Substitutions in an antibody Fv against tRNA-dihydrouridine synthase A

The target is tRNA-dihydrouridine synthase A from Pasteurellaceae: MHKTMQQKAAEAHNMCKLKGDSMLDNSDRQIAFEALYDSEGQALQAVEFFTEKAKSVETEACVIQHSISQVEDGFLMQMQIEFSCQAEVILFQMAIR

The starting Fv, with heavy (H:) and light (L:) chains each numbered sequentially: VH: QVQLQESGPGLVKPSETLSLTCTVSGFSIMLNPWHWVRQAPGKGLEWLGVIGPTGSARYNTPFTSRLTISVDTSKNQFSLKLSSVTAADTAVYYCARSQQLTLGHWGQGTLVTVSS VL: EIVLTQSPDFQSVTPKEKVTITCRASQSVSNKLHWYQQKPDQSPKLLIKHASTLESGIPSRFSGSGSGTDFTLTINSLEAEDAATYYCQQSKSLRLTFGQGTKLEIK

The two are predicted to dock like this:
């Protein structure tokens, strides 16, 4: 019996949730990234966009931290998102493509 | 694991355009800034420019008239074009990903020789 | 443009000794100063970020200090594999700049 890719993803997600509370190292459930924008408004819009995408794939509330800092001729937006499971990190990256 | 790989011609004639592509795997090109850095033989590192997710780029001042960095999100790639090359543009070219504007992930580098 | 000047350009060092490399910025970069190691025919490798934070996987014999305009990279007991060229890089500006490099050789 061959499993579809969707069945494999759902099984990985379920296994991850079965083990989630026992994890001591959160690095596989976290994604940290940043981007450069010409204006603070664009950086804020990007935070909203990535927040919306994170919420679209979360199964439990994710923890989102962000900052926007002015650099020489632009704005550096930084985000860190901690999901309840590693599969959600993968789904997040697929959702933003 | 984030991996970067430069590709493109290793030999370019003077006055022509040097064109390189960096293929990114294991991470979305939409998420971080991406850089080109070069190193002439026996010389130090020279930062060329950076591109962000919207395609907005910043260039090192001497290169603003000749350098274009672009992104192709569908292929998870970003590219460098340097026009009107001379022998002074002979170098190893690296692509790199920054986080907090530190360059933690680098490609292996590709040598481009400018010669007639 | 923010110019980074490293000292020395070259140093020949005996194993087990302490090595100090300095980087001076033409203007304050606060803690936005980073250190890289490059061995022959290899890509640069990030060692220290934000003046003093050791990158994951880097041996604890490496350390960084300083702020503003004067920064130091220290190797507390030089090992043979530390023979390389070292670069500082600032990120106070989006137009990143590197120091000219410091080459370490083993006697």
């Amino acid at each position: 019996m061959h499993k579809t890719m969707q069945q494999k993803a759902a099984e990985a997600h379920n296994m991850c949730k079965l083990k989630g509370d026992s994890m001591l190292d959160n690095s596989d459930r976290q994604i940290a990234f940043e981007a450069l924008y010409d204006s603070e408004g664009q950086a804020l819009q990007a935070v909203e966009f990535f927040t919306e995408k994170a919420k679209s794939v979360e199964t439990e509330a994710c923890v989102i931290q962000h900052s926007i800092s002015q650099v020489e001729d632009g704005f550096l937006m930084q985000m860190q998102i901690e999901f309840s499971c590693q599969a959600e990190v993968i789904l997040f990256q697929m959702a933003i493509r | 694991q984030v991996q970067l790989q430069e590709s493109g011609p290793g030999l370019v004639k003077p006055s022509e355009t040097l064109s390189l592509t960096c293929t990114v795997s294991g991470f979305s090109i939409m998420l971080n800034p991406w850089h080109w850095v070069r190193q002439a033989p026996g010389k130090g590192l020279e930062w060329l420019g950076v591109i962000g997710p919207t395609g907005s780029a910043r260039y090192n001042t001497p290169f603003t008239s000749r350098l274009t960095i672009s992104v192709d999100t569908s292929k998870n790639q970003f590219s460098l074009k340097l026009s009107s090359v001379t022998a002074a543009d002979t170098a190893v070219y690296y692509c790199a990903r920054s986080q907090q504007l530190t360059l933690g992930h680098w490609g292996q580098g590709t040598l481009v020789t400018v010669s007639s | 443009e923010i110019v980074l000047t490293q000292s020395p350009d070259f140093q020949s060092v005996t194993p087990k000794e302490k090595v100090t490399i300095t980087c001076r910025a033409s203007q304050s970069v606060s803690n936005k100063l980073h250190w890289y190691q490059q061995k022959p025919d290899q890509s640069p490798k990030l060692l220290i970020k934000h003046a003093s934070t050791l990158e994951s996987g880097i041996p604890s014999r490496f350390s960084g200090s300083g702020s503003g305009t004067d920064f130091t990279l220290t190797i507390n007991s030089l090992e043979a594999e530390d023979a390389a060229t070292y670069y500082c890089q600032q990120s106070k500006s989006l137009r990143l700049t590197f120091g000219q490099g410091t080459k370490l050789e083993i006697k």

Every structure and outcome here is a prediction, and none rests on a binding measurement.

The first variant is H:Gly26→Pro + H:Leu101→Asp. The glycine grazes target Gln93, while the leucine, in CDR-H3, rests on target Leu76 and hydrogen bonds through its backbone to target Glu34. The predicted effect is negative. No reliable binding pose emerges. A carboxylate near Glu34 may be repelled, though proline could also distort CDR-H1.

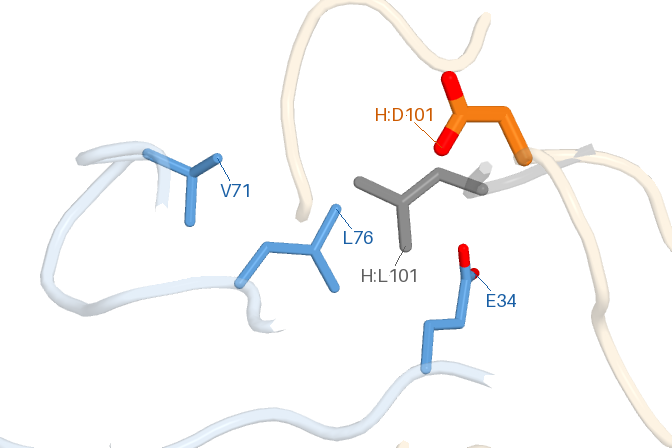
H:Leu101→Asp beside target Glu34, Val71 and Leu76, with the old side chain gray, the new one orange and target residues blue. Only one of the repeated predictions is pictured each time, with dashes for its possible hydrogen bonds; the text counts only contacts that most of the models share.

H:Pro33→Asp changes a CDR-H1 residue lying against Glu34 and Leu36 on a target strand. Its predicted effect is positive, making this the incumbent, or best design so far. The aspartate touches target Ala35 and Leu36 and hydrogen bonds to the Leu36 backbone. That bond plausibly outweighs the losses nearby, including H:Asn32's backbone pairing with target Glu34.

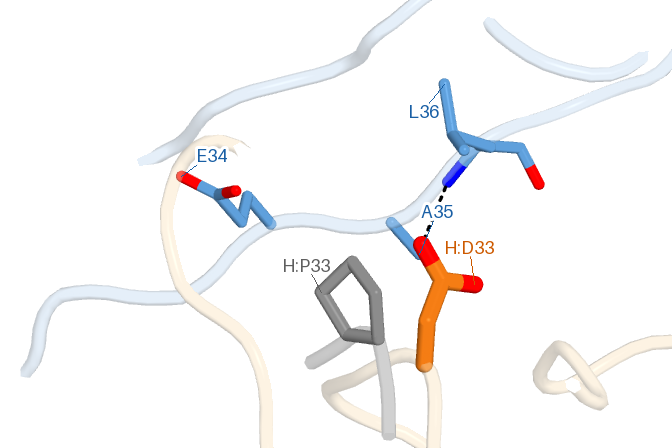
H:Pro33→Asp with target Glu34, Ala35 and Leu36.

Next is H:Gly26→Leu + H:Phe27→Leu + H:Leu31→Ile + L:Ser93→Thr. H:Gly26 skims target Gln93, H:Phe27 covers target Ile31 and Phe33, and L:Ser93 hydrogen bonds to target Glu72. H:Leu31 nestles among target Phe33, Phe50, Phe92, Gln93 and Ile96, and pairs backbones with Glu34. Together they have a negative predicted effect. Both new leucines only brush Gln93, and the threonine hardly reaches Glu72. H:Ile31 gains target Ile31 but loses Phe92, Gln93 and the backbone pairing. Poorer filling of this hydrophobic patch is a likely cause.

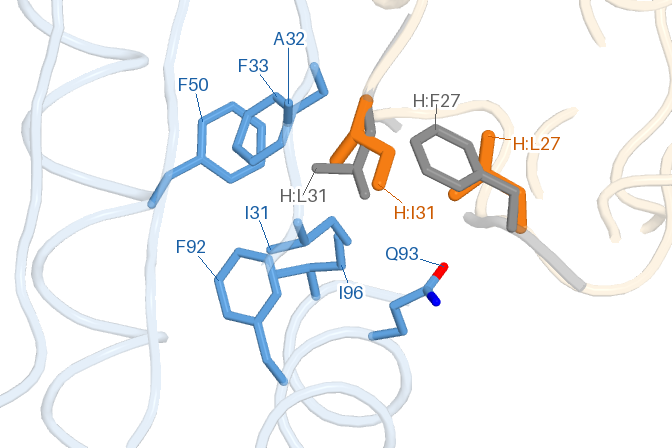
H:Leu31→Ile and H:Phe27→Leu among target Ile31, Phe33, Phe50, Phe92 and Ile96.

L:Ser93→Thr alone alters the CDR-L3 hydrogen bond partner of target Glu72. The predicted effect is neutral, so the incumbent stays. Threonine leans on Glu72 without the bond, suggesting that the bond is dispensable and that the previous setback came from the heavy chain.

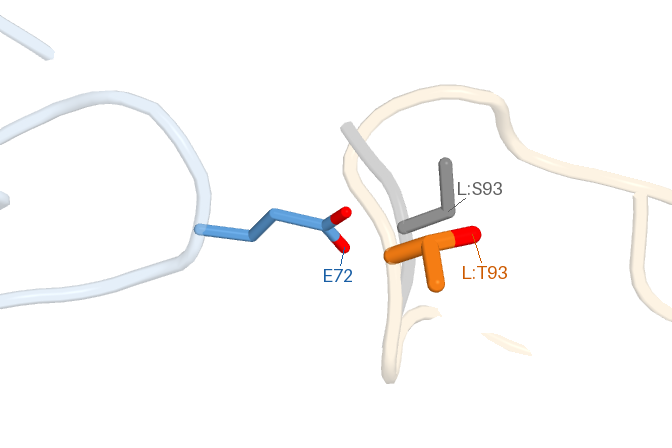
L:Ser93→Thr next to target Glu72.

H:Phe27→Ser + L:Leu94→Tyr replaces the ring over target Ile31 and Phe33, and a leucine that touches target Leu36 and Asp73 and bonds through its backbone to Glu72. Here the predicted effect is negative. The complex cannot be modelled with confidence, so lost hydrophobic cover and crowding by tyrosine are only possibilities.

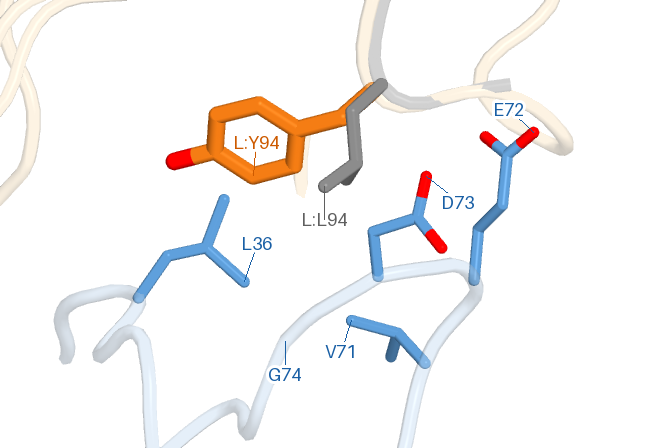
L:Leu94→Tyr laid onto the incumbent's pose, near target Leu36, Val71, Glu72 and Asp73.

In H:Leu31→Arg + L:Ser93→Leu, the outgoing leucine occupies the target's phenylalanine-lined pocket and the serine bonds to target Glu72. The pair has a strongly negative predicted effect, with no dependable pose. Burying arginine's charge among nonpolar side chains is the likelier problem, although neither substitution is tested alone.

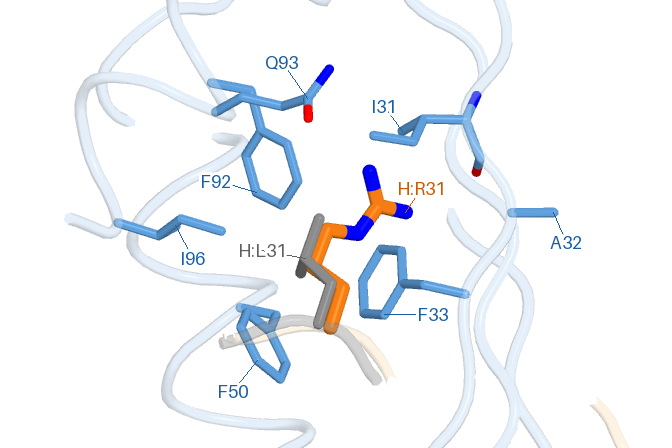
H:Leu31→Arg overlaid on the incumbent's pose, with target Phe33, Phe50, Phe92 and Ile96.

H:Gly26→Asp + H:Pro53→Gly takes the glycine near target Gln93 and a CDR-H2 proline resting on target Ala35. The predicted effect comes out negative. H:Asp26 forms a salt bridge with target Lys8, but H:Gly53 holds no lasting contact and H:Phe27 leaves target Phe33. The new charge pair apparently cannot repay the lost packing and a floppier loop.

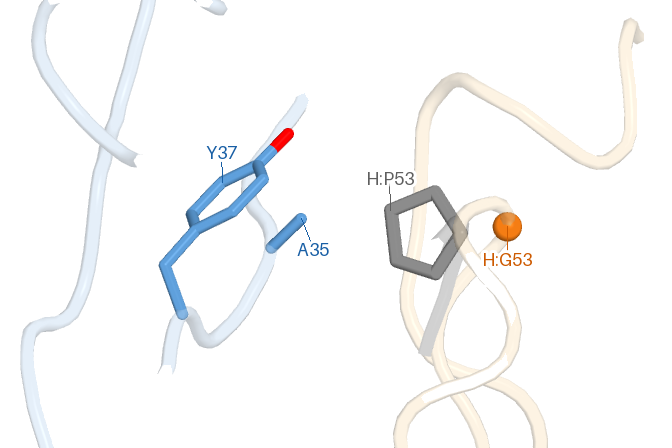
H:Pro53→Gly beside target Ala35 and Tyr37.

Now consider H:Ile29→Val + H:Met30→Ile + H:Asp33→Leu + H:Ser56→Arg. H:Ile29 has no stable target contact, H:Met30 grazes target Phe50 and Ile96, H:Asp33 bonds to the target's Leu36 backbone, and H:Ser56 bonds to target Asp38. The predicted effect is positive, and all four carry forward. H:Val29 remains out of contact, H:Ile30 settles against Ile96, and H:Arg56 makes a salt bridge with Asp38. H:Leu33 lies along target Glu34 to Leu36, taking over the Glu34 backbone pairing from H:Leu31. Elsewhere, H:Asn32, H:Arg58 and H:Arg97 gain contacts with target Phe33, Leu36 and Ala32, respectively. Charge pairing and closer packing may both help, but the credit cannot be divided.

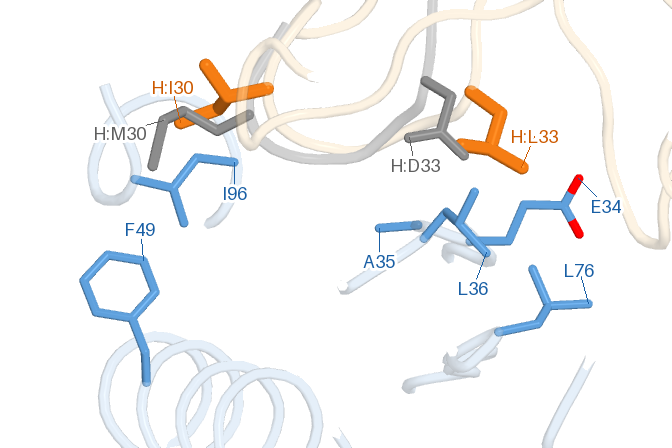
H:Asp33→Leu and H:Met30→Ile with target Glu34, Ala35, Leu36 and Ile96.

H:Leu31→Gly + H:Thr54→Phe changes the pocket leucine and a CDR-H2 threonine that sits against target Tyr37. A large negative effect is predicted. Glycine recovers the backbone pairing with target Glu34 but vacates the pocket, while phenylalanine meets target Phe49 and Phe50 instead of Tyr37. H:Phe27, H:Ser28 and H:Asn32 also lose contacts, suggesting that the leucine helps seat the whole loop.

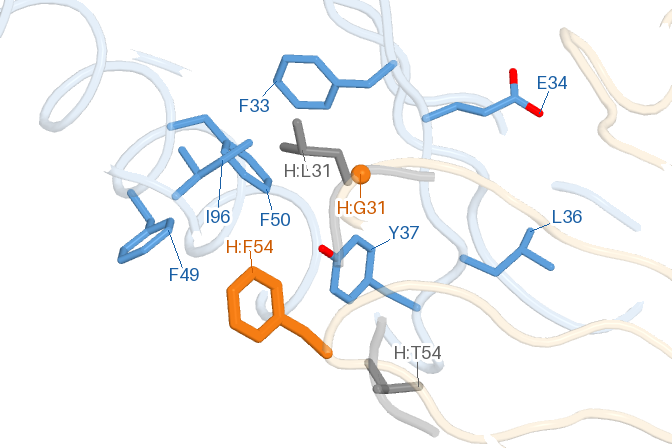
H:Leu31→Gly and H:Thr54→Phe with target Phe33, Tyr37, Phe49 and Phe50.

H:Leu33→Asp + H:Ser98→Gln involves the leucine along target Glu34 to Leu36 and a CDR-H3 serine that hydrogen bonds to Glu34. The predicted effect is strongly positive, and this becomes the incumbent. Aspartate keeps the Glu34 backbone pairing and restores the bond to the Leu36 backbone, while glutamine both bonds to Glu34 and packs against it. Together they probably satisfy the strand's polar groups more fully, since a leucine side chain cannot accept a hydrogen bond.

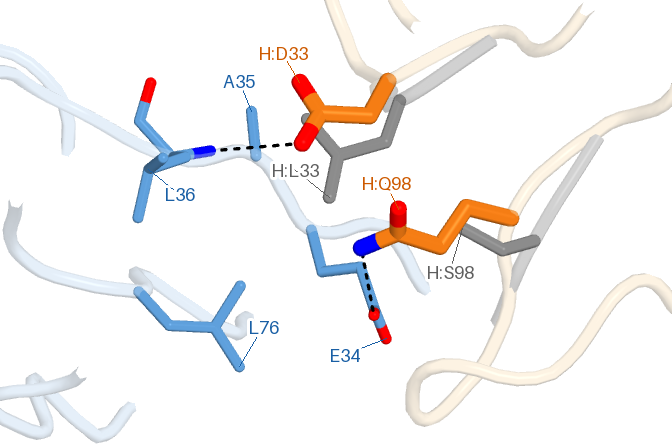
H:Leu33→Asp and H:Ser98→Gln around target Glu34, Ala35, Leu36 and Leu76.

Another variant combines H:Leu101→Tyr + L:Lys92→Arg + L:Ser93→Lys + L:Leu94→Tyr. H:Leu101 contacts target Glu34 and Leu76, L:Lys92 skims target Glu72, and L:Ser93 bonds to it. L:Leu94 now rests on target Leu36 and Val71, with its backbone bonded to Glu72. This set's predicted effect is strongly negative. Without a trustworthy pose the cause is uncertain, but the tyrosines may be too bulky for sites that fit leucine.

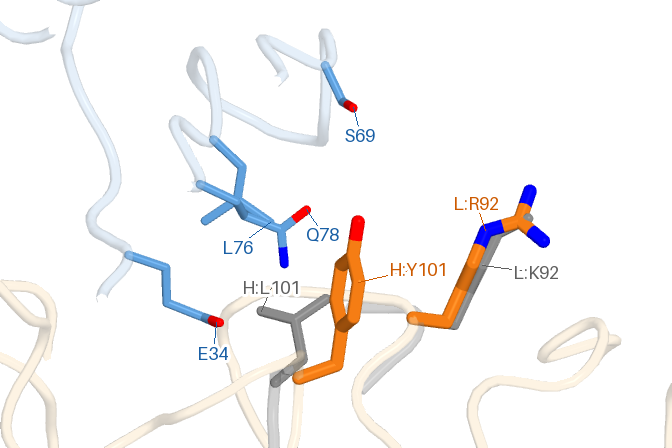
H:Leu101→Tyr and L:Lys92→Arg placed on the incumbent's pose, with target Glu34, Ser69, Leu76 and Gln78.

L:Lys92→Arg by itself swaps the lysine that just reaches target Glu72. The predicted effect is essentially nil, and it is not kept. Arginine finds no steady partner, though H:Ser28 picks up target Ile96. The preceding loss therefore probably owes more to the other substitutions.

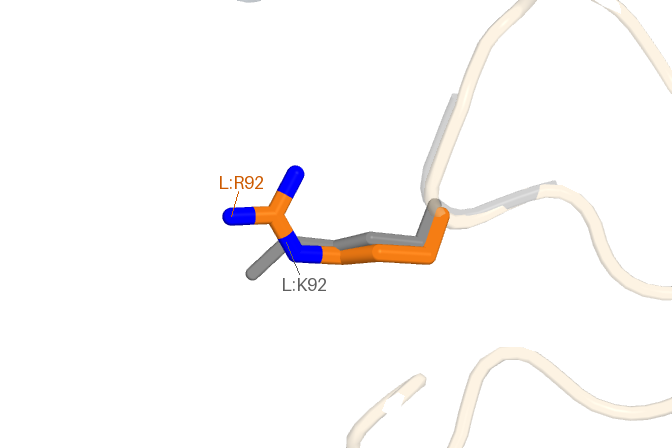
L:Lys92→Arg, with no target residue close enough to draw.

H:Arg97→Leu replaces a CDR-H3 arginine that now only brushes target Ala32. With a neutral predicted effect, it leaves the incumbent in place. Leucine makes no persistent contact, so the arginine seems to add little at this stage.

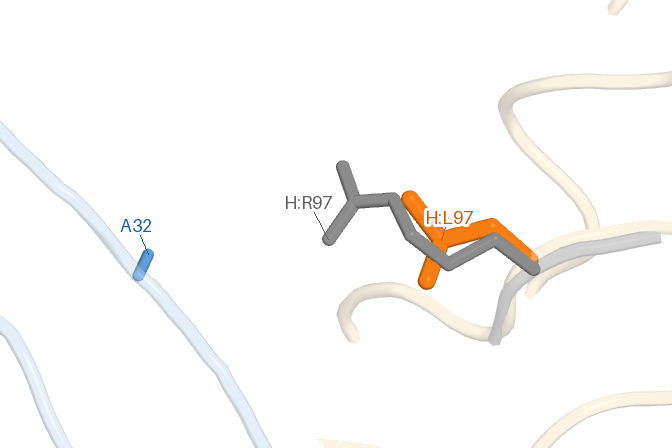
H:Arg97→Leu near target Ala32.

H:Phe27→Asn + H:Ser28→Ile + H:Leu31→Tyr + H:Asp33→Val falls entirely within CDR-H1. In order, the old residues cover target Ile31 and Phe33, bond through the backbone to target Gln93, fill the pocket, and grip the target strand. The effect is predicted to be strongly negative, and no convincing complex results. Lost hydrophobic cover, an overfilled pocket and a missing aspartate bond could all contribute.

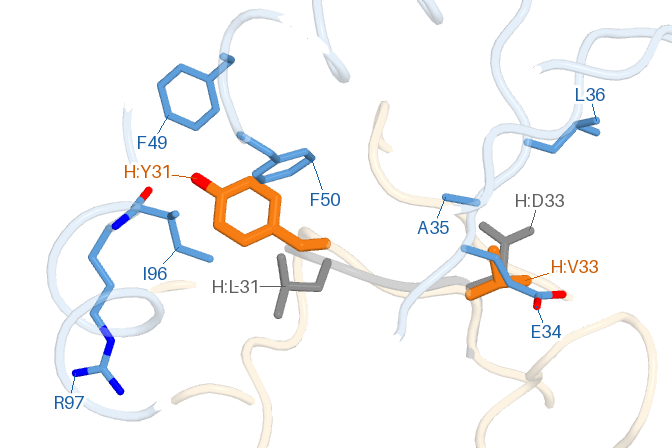
H:Leu31→Tyr and H:Asp33→Val superposed on the incumbent's pose, with target Glu34, Leu36, Phe50 and Ile96.

H:Ser28→Met + H:Leu101→Met changes residues whose backbones bond to target Gln93 and Glu34, respectively, with the leucine also touching target Leu76. The predicted effect is neutral, and the incumbent stands. Those contacts all survive, and H:Met28 adds packing against target Gln93, Ile96 and Arg97, while L:Leu94 shifts its packing from target Leu36 to Glu72. The contacts do not clearly explain why the extra packing brings no gain.

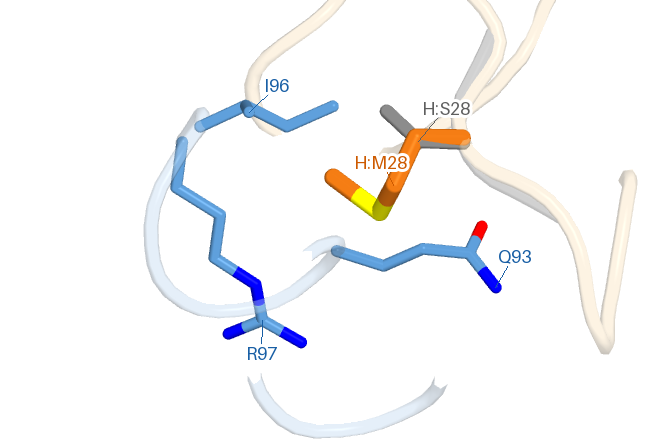
H:Ser28→Met beside target Gln93, Ile96 and Arg97.

The best design carries H:Ile29→Val + H:Met30→Ile + H:Pro33→Asp + H:Ser56→Arg + H:Ser98→Gln. Relative to the start, the predicted effect is strongly positive, and the interface is modelled with confidence.

Its sequence is: VH: QVQLQESGPGLVKPSETLSLTCTVSGFSVILNDWHWVRQAPGKGLEWLGVIGPTGRARYNTPFTSRLTISVDTSKNQFSLKLSSVTAADTAVYYCARQQQLTLGHWGQGTLVTVSS VL: EIVLTQSPDFQSVTPKEKVTITCRASQSVSNKLHWYQQKPDQSPKLLIKHASTLESGIPSRFSGSGSGTDFTLTINSLEAEDAATYYCQQSKSLRLTFGQGTKLEIK

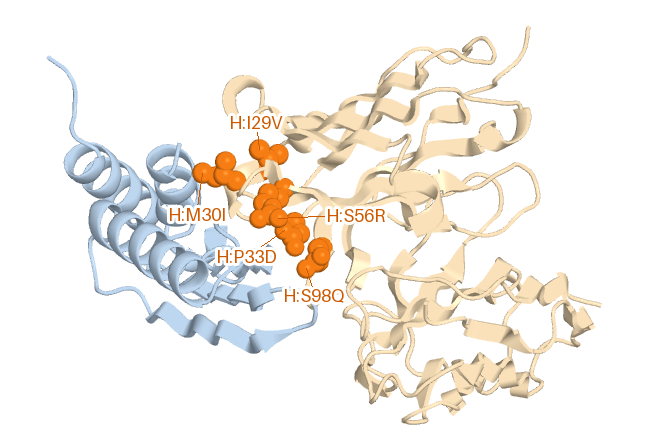
The whole final complex, with the target pale blue, the binder pale orange and side chains that differ from the start as orange spheres.

The predictions favor a binder that combines hydrophobic packing with hydrogen bonds along the target's Glu34 to Leu36 strand. For packing, they favor leucine at H:31 in the pocket around target Phe33, Phe50, Phe92 and Ile96, flanked by H:Phe27 and H:Ile30. For the strand, they favor aspartate at H:33, the only substitution shown to help alone, with glutamine at H:98 against target Glu34. Around this core, H:Arg56 complements target Asp38, H:Pro53 rests on target Ala35, and medium nonpolar side chains at H:101 and L:94 meet target Leu76, Leu36 and Val71.

Positions H:28, H:97, L:92 and L:93 tolerate some change without predicted benefit. The predictions argue against making H:31 charged, tiny, beta-branched or aromatic, shrinking H:Phe27 or H:Pro53, putting aspartate at H:101, and putting tyrosine at H:101 or L:94, though each of these warnings comes from variants with several substitutions.